# Side-chain substitutions in a minibinder designed against MutT

The surface covered by the binder is a helix and its neighbouring loops on the DNA mismatch repair protein MutT, from the Patescibacteria group. It is rich in glutamate, with histidine, arginine and methionine among the acidic side chains. The binder is a helical miniprotein of 69 residues. All structures and binding changes described here are the output of a computational model that evaluates predicted interfaces, and none is a measurement.

Target sequence: MFANNVCKIGIDCIGVGVGALISNEENKVFLALRSQKAKNERGKWEIPGGAVEFGETLEEALHREVMEEFGVTVSVIKRFNIVDNILPEEHQHWVAQTFLCRIVSGTPRNCELEKCDQIGWFSLEEAEQLPLALVTIDDIAILKSELQ

Starting binder sequence: SEEESRARLEAYFRMLFQINEALASFDVDLASPRARALRKAVRREVRKQGGPVSAEEVRARVRRLLREH

Predicted structure:
């Protein structure tokens, strides 16, 4: 009953996710390296984020994910992008709303060692040279075009 | 309204903080998968209840859920 009756979000139904495109005053972006133990997109760099829970708003989920994973509080500047995150080899389907953010409290640290191997700040040019997760590819490209 | 939305978000942050404080008070490693599962379980219960919850209630929920996990 328990595990077999739980809907596997993103597999049994389309999941809703959020992502934080966190930039700083140098126009660098904060990225995290997915663990080699991750269920998908192993060893790829991504913006912070995760699944929206039933009863959460998008911004509540965003703030929860960045606080729990990296120990920071952000201000949301704007909704940034909506991405059809379709991963056929993993049999997953997500719709992700990303947000442009700035850190207002805390210094990012890796609070979930089993999920994340590394964190860092990257210029947009540096980020483009990294193996990026799908949602992050789109957001980096858009941000670069907006900054020229 | 914007005032209601801000109040909702502030209450959400307070709940997140209270959950972590309770987990730490029981010596749960906040970076562990167990902590992540417990936070999720507590959030689900609080949402079903509706309305504001006290730090004491959050701690009681964490204590009970620790026995189940």
């Amino acid at each position: 009953m328990f595990a077999n009756n739980v809907c596997k979000i993103g597999i049994d139904c389309i999941g809703v996710g959020v992502g934080a495109l966190i930039s700083n005053e140098e126009n660098k972006v904060f990225l995290a390296l997915r663990s080699q133990k991750a269920k998908n997109e192993r060893g790829k760099w991504e913006i912070p984020g995760g699944a929206v829970e039933f009863g959460e708003t998008l911004e509540e989920a965003l703030h929860r994910e960045v606080m729990e994973e990296f120990g920071v509080t952000v201000s949301v500047i704007k909704r940034f992008n909506i991405v059809d995150n379709i991963l056929p080899e993993e049999h997953q389907h997500w719709v992700a709303q990303t947000f442009l953010c700035r850190i207002v409290s805390g210094t990012p640290r890796n609070c979930e060692l089993e999920k994340c191997d590394q964190i860092g700040w990257f210029s947009l040019e540096e980020a483009e040279q990294l193996p990026l997760a799908l949602v992050t590819i789109d957001d980096i490209a858009i941000l670069k075009s907006e900054l020229q | 309204s914007e005032e209601e939305s801000r109040a909702r978000l502030e209450a959400y942050f307070r709940m997140l903080f209270q959950i972590n404080e309770a987990l730490a008070s029981f010596d749960v490693d906040l970076a562990s998968p167990r902590a992540r599962a417990l936070r999720k379980a507590v959030r689900r219960e609080v949402r079903k209840q509706g309305g504001p919850v006290s730090a004491e209630e959050v701690r009681a929920r964490v204590r009970r859920l620790l026995r189940e996990h």

Every substitution is in the binder. Each candidate is built on, and compared with, the baseline, meaning the best design so far.

## 1. Arginine 43 to glutamine

Changing arginine 43 to glutamine puts the candidate far behind in the prediction. From the binder's second helix, Arg43 forms salt bridges with the target's Glu53 and Glu68 and lies against its Arg64, despite their shared charge. The variant has no reliable modelled placement. Glutamine is shorter and neutral, so the lost charge pairing is a likely cause.

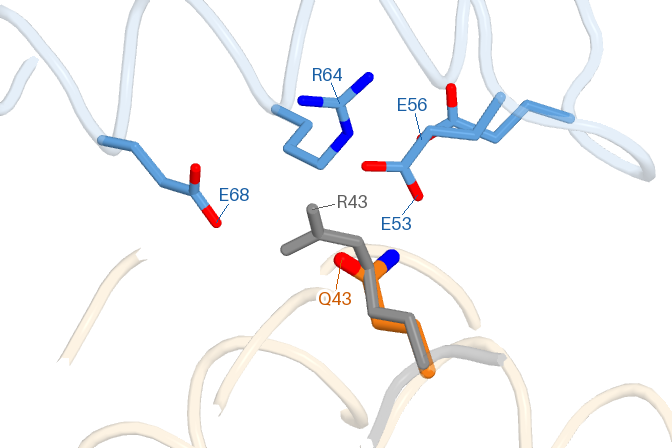
Arginine 43 to glutamine, overlaid on the earlier pose near target Glu53, Arg64 and Glu68, with the old side chain gray, the new one orange and target residues blue. These views use one predicted model apiece and draw its polar contacts as dashes; some don't hold up in repeat predictions, and the text doesn't count them.

## 2. Tyrosine 12 to tryptophan, leucine 16 to alanine

With tyrosine 12 changed to tryptophan and leucine 16 to alanine, computed binding goes down. Both lie in the first helix. Tyr12 hydrogen-bonds to the target's Glu56 and rests against it and Glu60, while Leu16 covers target Arg64 and Met67. Tryptophan lacks the hydroxyl and alanine offers little nonpolar surface, but the variant's docking is uncertain and either could be responsible.

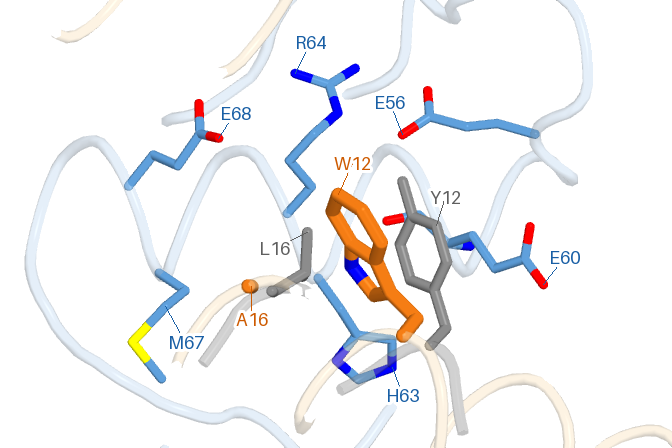
Tyrosine 12 to tryptophan and leucine 16 to alanine, with target Glu56, Glu60, Arg64 and Met67.

## 3. Arginine 8 to valine, arginine 39 to phenylalanine

Substituting arginine 8 to valine and arginine 39 to phenylalanine sends computed binding sharply down. Arg8, in the first helix, pairs with the target's Glu60 and hydrogen-bonds to its Gly55 backbone. Arg39, in the second, leans on target Glu68. No dependable pose emerges. Removing positive charge opposite an acidic surface is plausibly costly, though the loss cannot be divided between the sites.

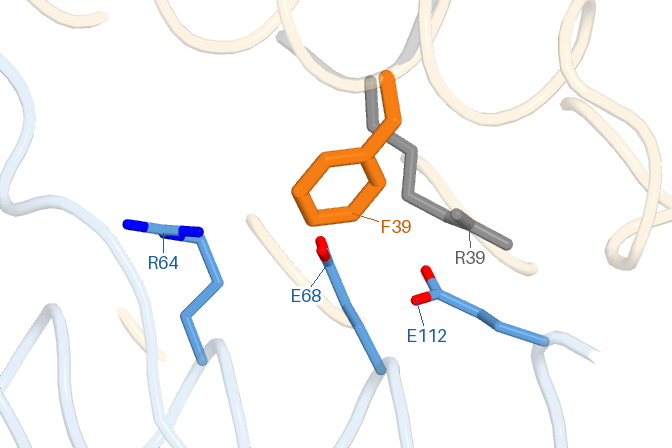
Arginine 39 to phenylalanine, overlaid on the earlier pose near target Arg64, Glu68 and Glu112.

## 4. Tyrosine 12 to arginine

The candidate carrying tyrosine 12 to arginine comes out far behind in the prediction, and the model cannot place it with confidence. Arginine might seem suited to the target's Glu56 and Glu60, but charge evidently does not replace what tyrosine supplies, probably a flat ring for packing and a well-placed hydroxyl.

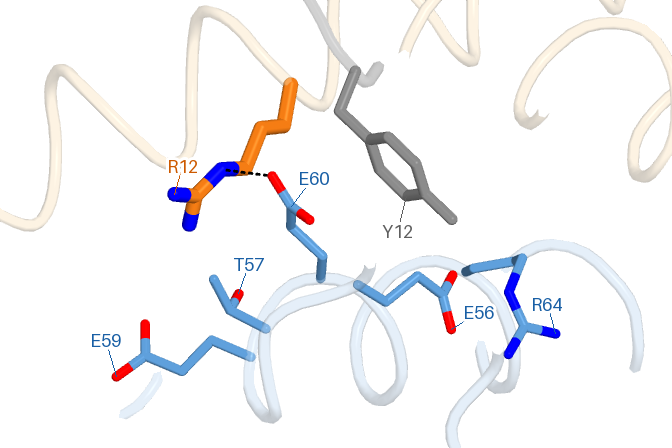
Tyrosine 12 to arginine, with target Glu56, Glu60 and Arg64.

## 5. Phenylalanine 17 to valine, alanine 31 to serine

Computed binding goes up with phenylalanine 17 to valine and alanine 31 to serine. Phe17, in the first helix, has no persistent target contact, whereas Val17 grazes the target's Met67. In the following loop, Ala31 brushes target Cys111, Glu112 and Glu114, and Ser31 stays lightly in touch with Cys111 and Glu114. Such faint contacts neither explain the gain nor show which substitution supplies it. Both enter the baseline.

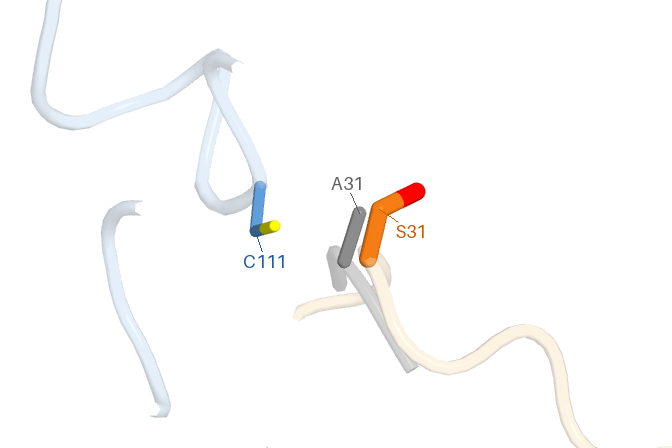
Alanine 31 to serine, beside target Cys111.

## 6. Alanine 24 to glutamate

Alanine 24 to glutamate leaves computed binding essentially unchanged. Neither side chain engages the target from this first-helix position, which may be why an added negative charge is tolerated. The substitution is not kept.

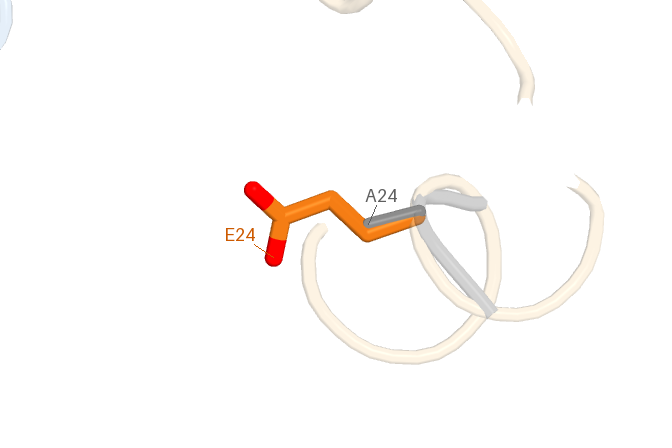
Alanine 24 to glutamate, with no target residue near enough to draw.

## 7. Lysine 40 to histidine

Lysine 40 to histidine comes out behind in the prediction. Lys40, in the second helix, only skims the target's Glu53, while His40 rests against it and forms a hydrogen bond. The binder's Pro33 also gains contact with target Glu114, but its Arg36 loses a salt bridge to that residue. This loss, together with that of lysine's charge, may outweigh the new contacts.

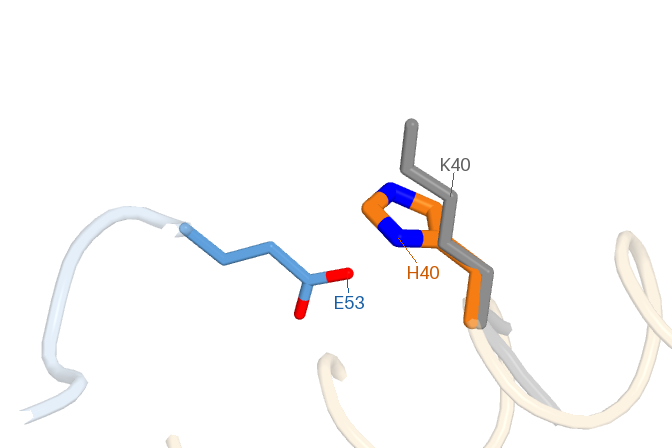
Lysine 40 to histidine, beside target Glu53.

## 8. Arginine 8 to aspartate

For arginine 8 to aspartate, computed binding drops steeply. Arg8 lies along the target's Glu60, pairs with its charge and reaches the Gly55 backbone, whereas Asp8 holds no lasting contact. Aspartate is probably too short to span the gap, and its charge would repel Glu60.

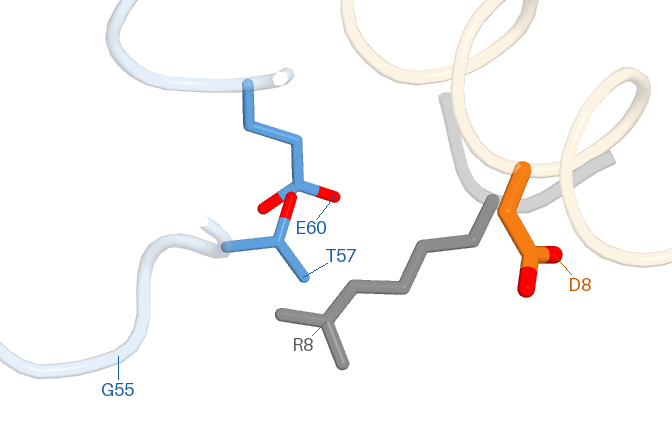
Arginine 8 to aspartate, with target Gly55, Thr57 and Glu60.

## 9. Leucine 9 to isoleucine, arginine 43 to glutamine

Combining leucine 9 to isoleucine with arginine 43 to glutamine leaves the candidate far behind in the prediction. In the baseline, Leu9 sits against the target's Glu60 and His63 from the first helix, and Arg43 bridges Glu53 and Glu68. The variant's position is unresolved. Since Gln43 alone causes a large loss in candidate 1, little can be inferred about isoleucine.

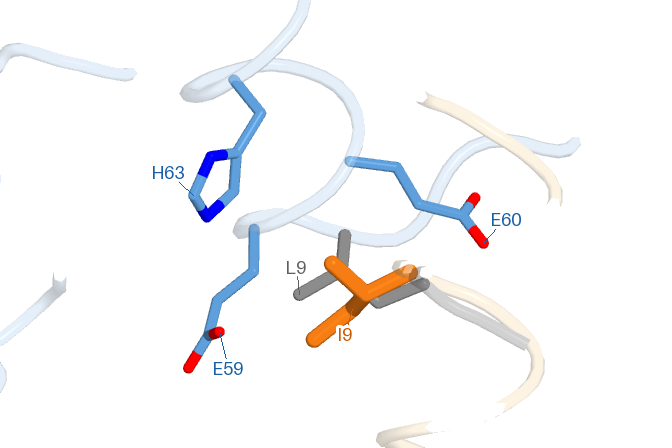
Leucine 9 to isoleucine, overlaid on the earlier pose near target Glu59, Glu60 and His63.

## 10. Leucine 9 to valine

Computed binding goes down when the substitution is leucine 9 to valine. Val9 still meets the target's His63 but gives up Glu60. Leucine's extra length appears to be needed to cover the nonpolar stem of that glutamate.

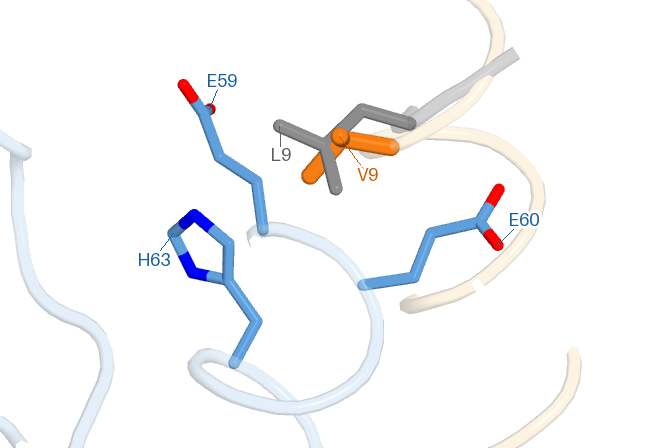
Leucine 9 to valine, with target Glu59, Glu60 and His63.

## 11. Arginine 8 to glutamate

Arginine 8 to glutamate falls far behind in the prediction, and no trustworthy pose is found. Glutamate is longer than aspartate, yet it also sets a negative charge opposite the target's Glu60 and cannot donate a hydrogen bond to Gly55. Added length does not seem to compensate for the reversed charge.

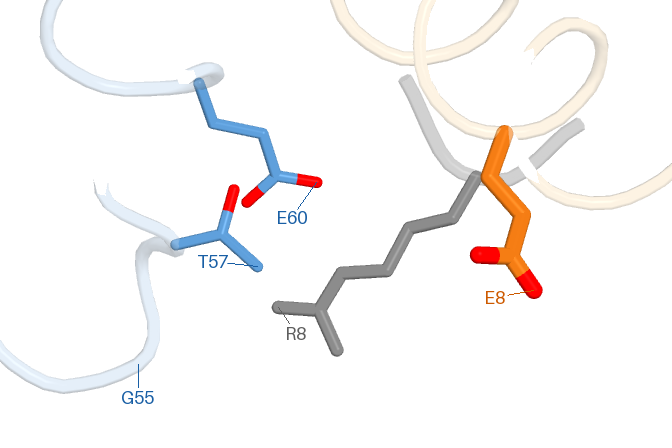
Arginine 8 to glutamate, with target Gly55, Thr57 and Glu60.

## 12. Phenylalanine 13 to valine

With phenylalanine 13 to valine, the candidate comes out ahead in the prediction. In the current baseline, Phe13 extends from the first helix to the target's Met67 and Thr73, while Val13 settles against His63. The binder's Leu9 now also reaches target Glu59, and its Val17 fits against Met67. The smaller side chain may let the helix seat more snugly. Val13 is carried forward.

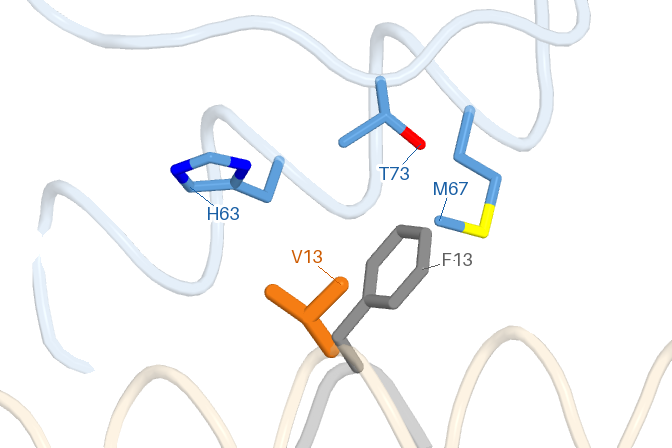
Phenylalanine 13 to valine, with target His63, Met67 and Thr73.

## 13. Arginine 8 to glutamine, asparagine 20 to lysine

Together, arginine 8 to glutamine and asparagine 20 to lysine bring computed binding down. Gln8 keeps only a glancing contact with the target's Glu60, losing the salt bridge and the Gly55 hydrogen bond. Further along the first helix, Asn20 brushes target Met67, whereas Lys20 brings a positive charge near target Arg109. Either could be harmful. New contacts from the binder's Leu16 to His63 and from its Arg47 to Glu60, the latter a salt bridge, do not make up the difference.

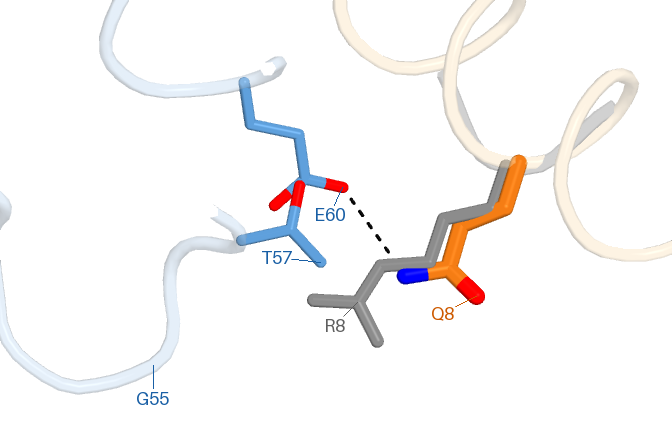
Arginine 8 to glutamine, with target Gly55, Thr57 and Glu60.

## 14. Leucine 30 to tyrosine

Leucine 30 to tyrosine moves the candidate ahead in the prediction. From the binder's loop, Leu30 hardly reaches the target's Cys111. Tyr30 lies against both Cys111 and Gly71 and hydrogen-bonds to the backbone of Met67, so the ring and hydroxyl probably anchor a loosely attached loop. The binder's Arg36 also comes to rest on target Glu112 and is no longer close to the like charge of Lys115. Tyr30 joins the baseline.

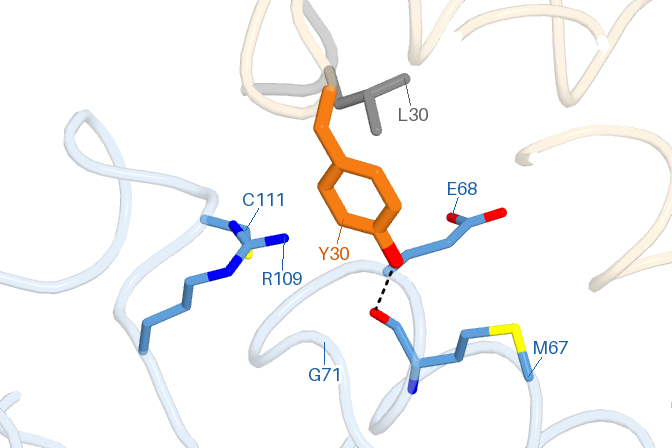
Leucine 30 to tyrosine, with target Met67, Gly71 and Cys111.

## 15. Asparagine 20 to glutamine

Computed binding goes down with asparagine 20 to glutamine. The longer amide adds light touches on the target's Gly71 and Arg109 to the existing one on Met67, and the binder's Tyr30 gains contact with Glu68. The contacts offer no clear reason for the decline.

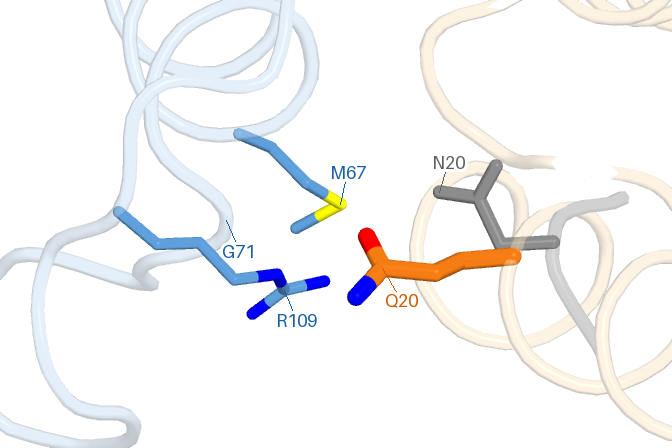
Asparagine 20 to glutamine, with target Met67, Gly71 and Arg109.

## 16. Glutamate 57 to glutamine

The prediction is about level for glutamate 57 to glutamine. This third-helix position has no stable target contact with either residue, so its charge seems to matter little. The baseline keeps Glu57.

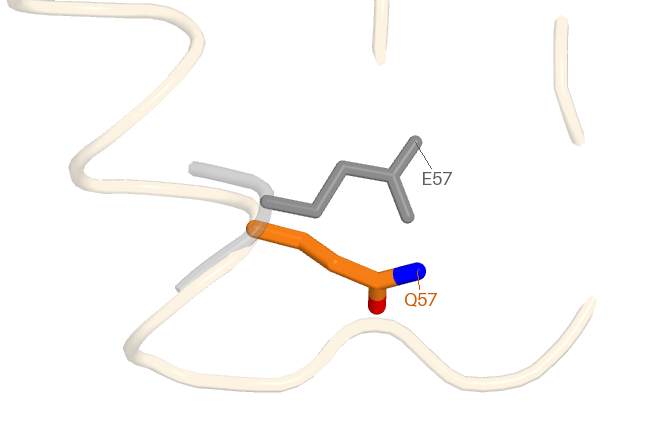
Glutamate 57 to glutamine, with no target residue within drawing range.

## 17. Arginine 43 to tyrosine

Arginine 43 to tyrosine lowers computed binding by a wide margin. Tyr43 still lies against the target's Arg64 and hydrogen-bonds to Glu56, but the salt bridges to Glu53 and Glu68 disappear. The binder's Tyr12 and Arg39 also lose their packing against Glu56 and Glu68, respectively. Although its Arg47 picks up a salt bridge to Glu53 and its Tyr30 meets Arg109, a neutral residue at position 43 again seems a poor substitute.

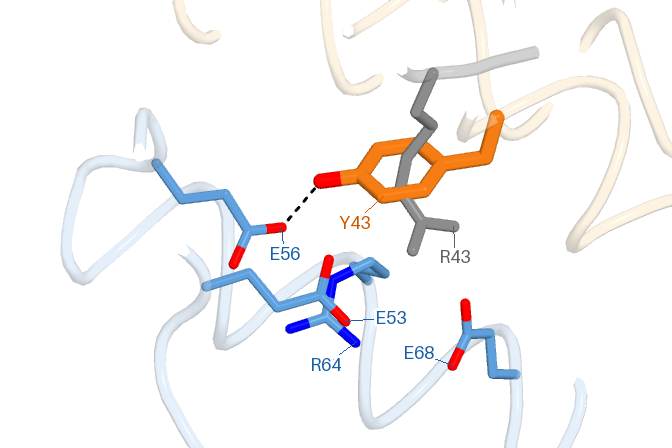
Arginine 43 to tyrosine, with target Glu53, Glu56, Arg64 and Glu68.

## 18. Alanine 7 to arginine, glutamine 18 to aspartate

Alanine 7 to arginine, paired with glutamine 18 to aspartate, makes no appreciable difference to computed binding. Neither first-helix position holds a target contact before or after, so the new charges presumably find no partners there. Neither is retained.

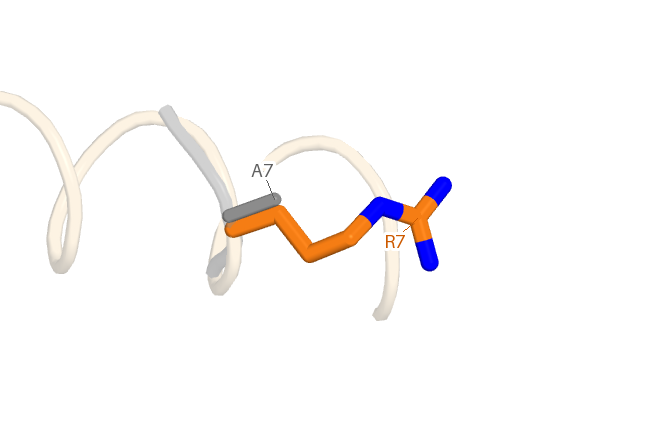
Alanine 7 to arginine, with no target residue close enough to show.

## 19. Glutamine 18 to aspartate

On its own, glutamine 18 to aspartate also leaves computed binding about where it was. The position remains out of contact, and the result suggests that the previous pair conceals no opposing effects. The baseline stands.

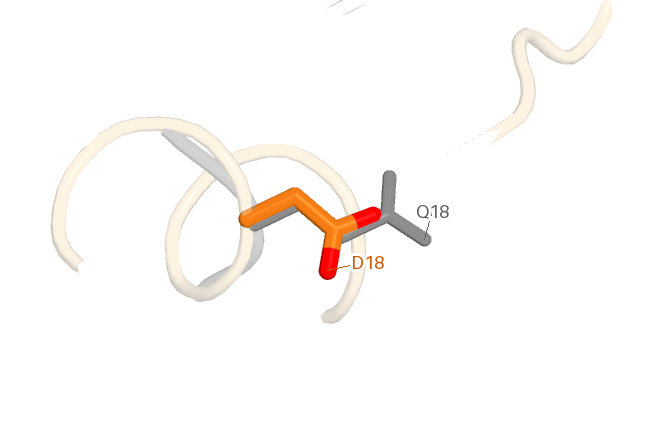
Glutamine 18 to aspartate, with no target residue in drawing range.

## What the predictions favor on this surface

The best design is candidate 14, which carries Val13, Val17, Tyr30 and Ser31. It comes out far ahead of the starting binder in the prediction, with a confidently modelled interface.

Final binder sequence: SEEESRARLEAYVRMLVQINEALASFDVDYSSPRARALRKAVRREVRKQGGPVSAEEVRARVRRLLREH

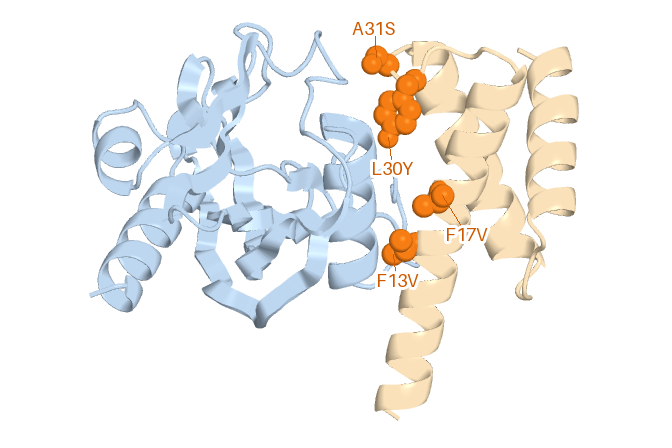
The final complex, with the target pale blue, the binder pale orange and side chains that differ from the start as orange spheres.

The predictions favor arginine at binder positions 8 and 43, the former reaching the target's Glu60 and Gly55 backbone, the latter Glu53 and Glu68. The binder's Arg36, Arg39 and Arg47 extend the interface to target Glu112 and Glu114, Glu68 and the Phe54 backbone, respectively, though none is varied alone.

Along the binder's first helix, the model prefers shape-matched side chains: leucine at 9 against target Glu59 and Glu60, tyrosine at 12 against Glu56 and Glu60, and a compact valine at 13 against His63. Leu16 and Val17 cover the target's Met67. In the loop, tyrosine at 30 supplies packing and a backbone hydrogen bond, and Ser31 hydrogen-bonds to the target's Cys111 backbone in the final model. The separate contributions of positions 16, 17 and 31 remain untested.

The predictions argue against acidic residues at binder position 8, neutral replacements at 43, a shorter side chain at 9, arginine at 12, glutamine at 20 and histidine at 40. Positions 7, 18, 24 and 57 tolerate the substitutions tried but offer no computed gain. Positive charge appears most useful where it reaches a specific acidic partner without displacing good packing.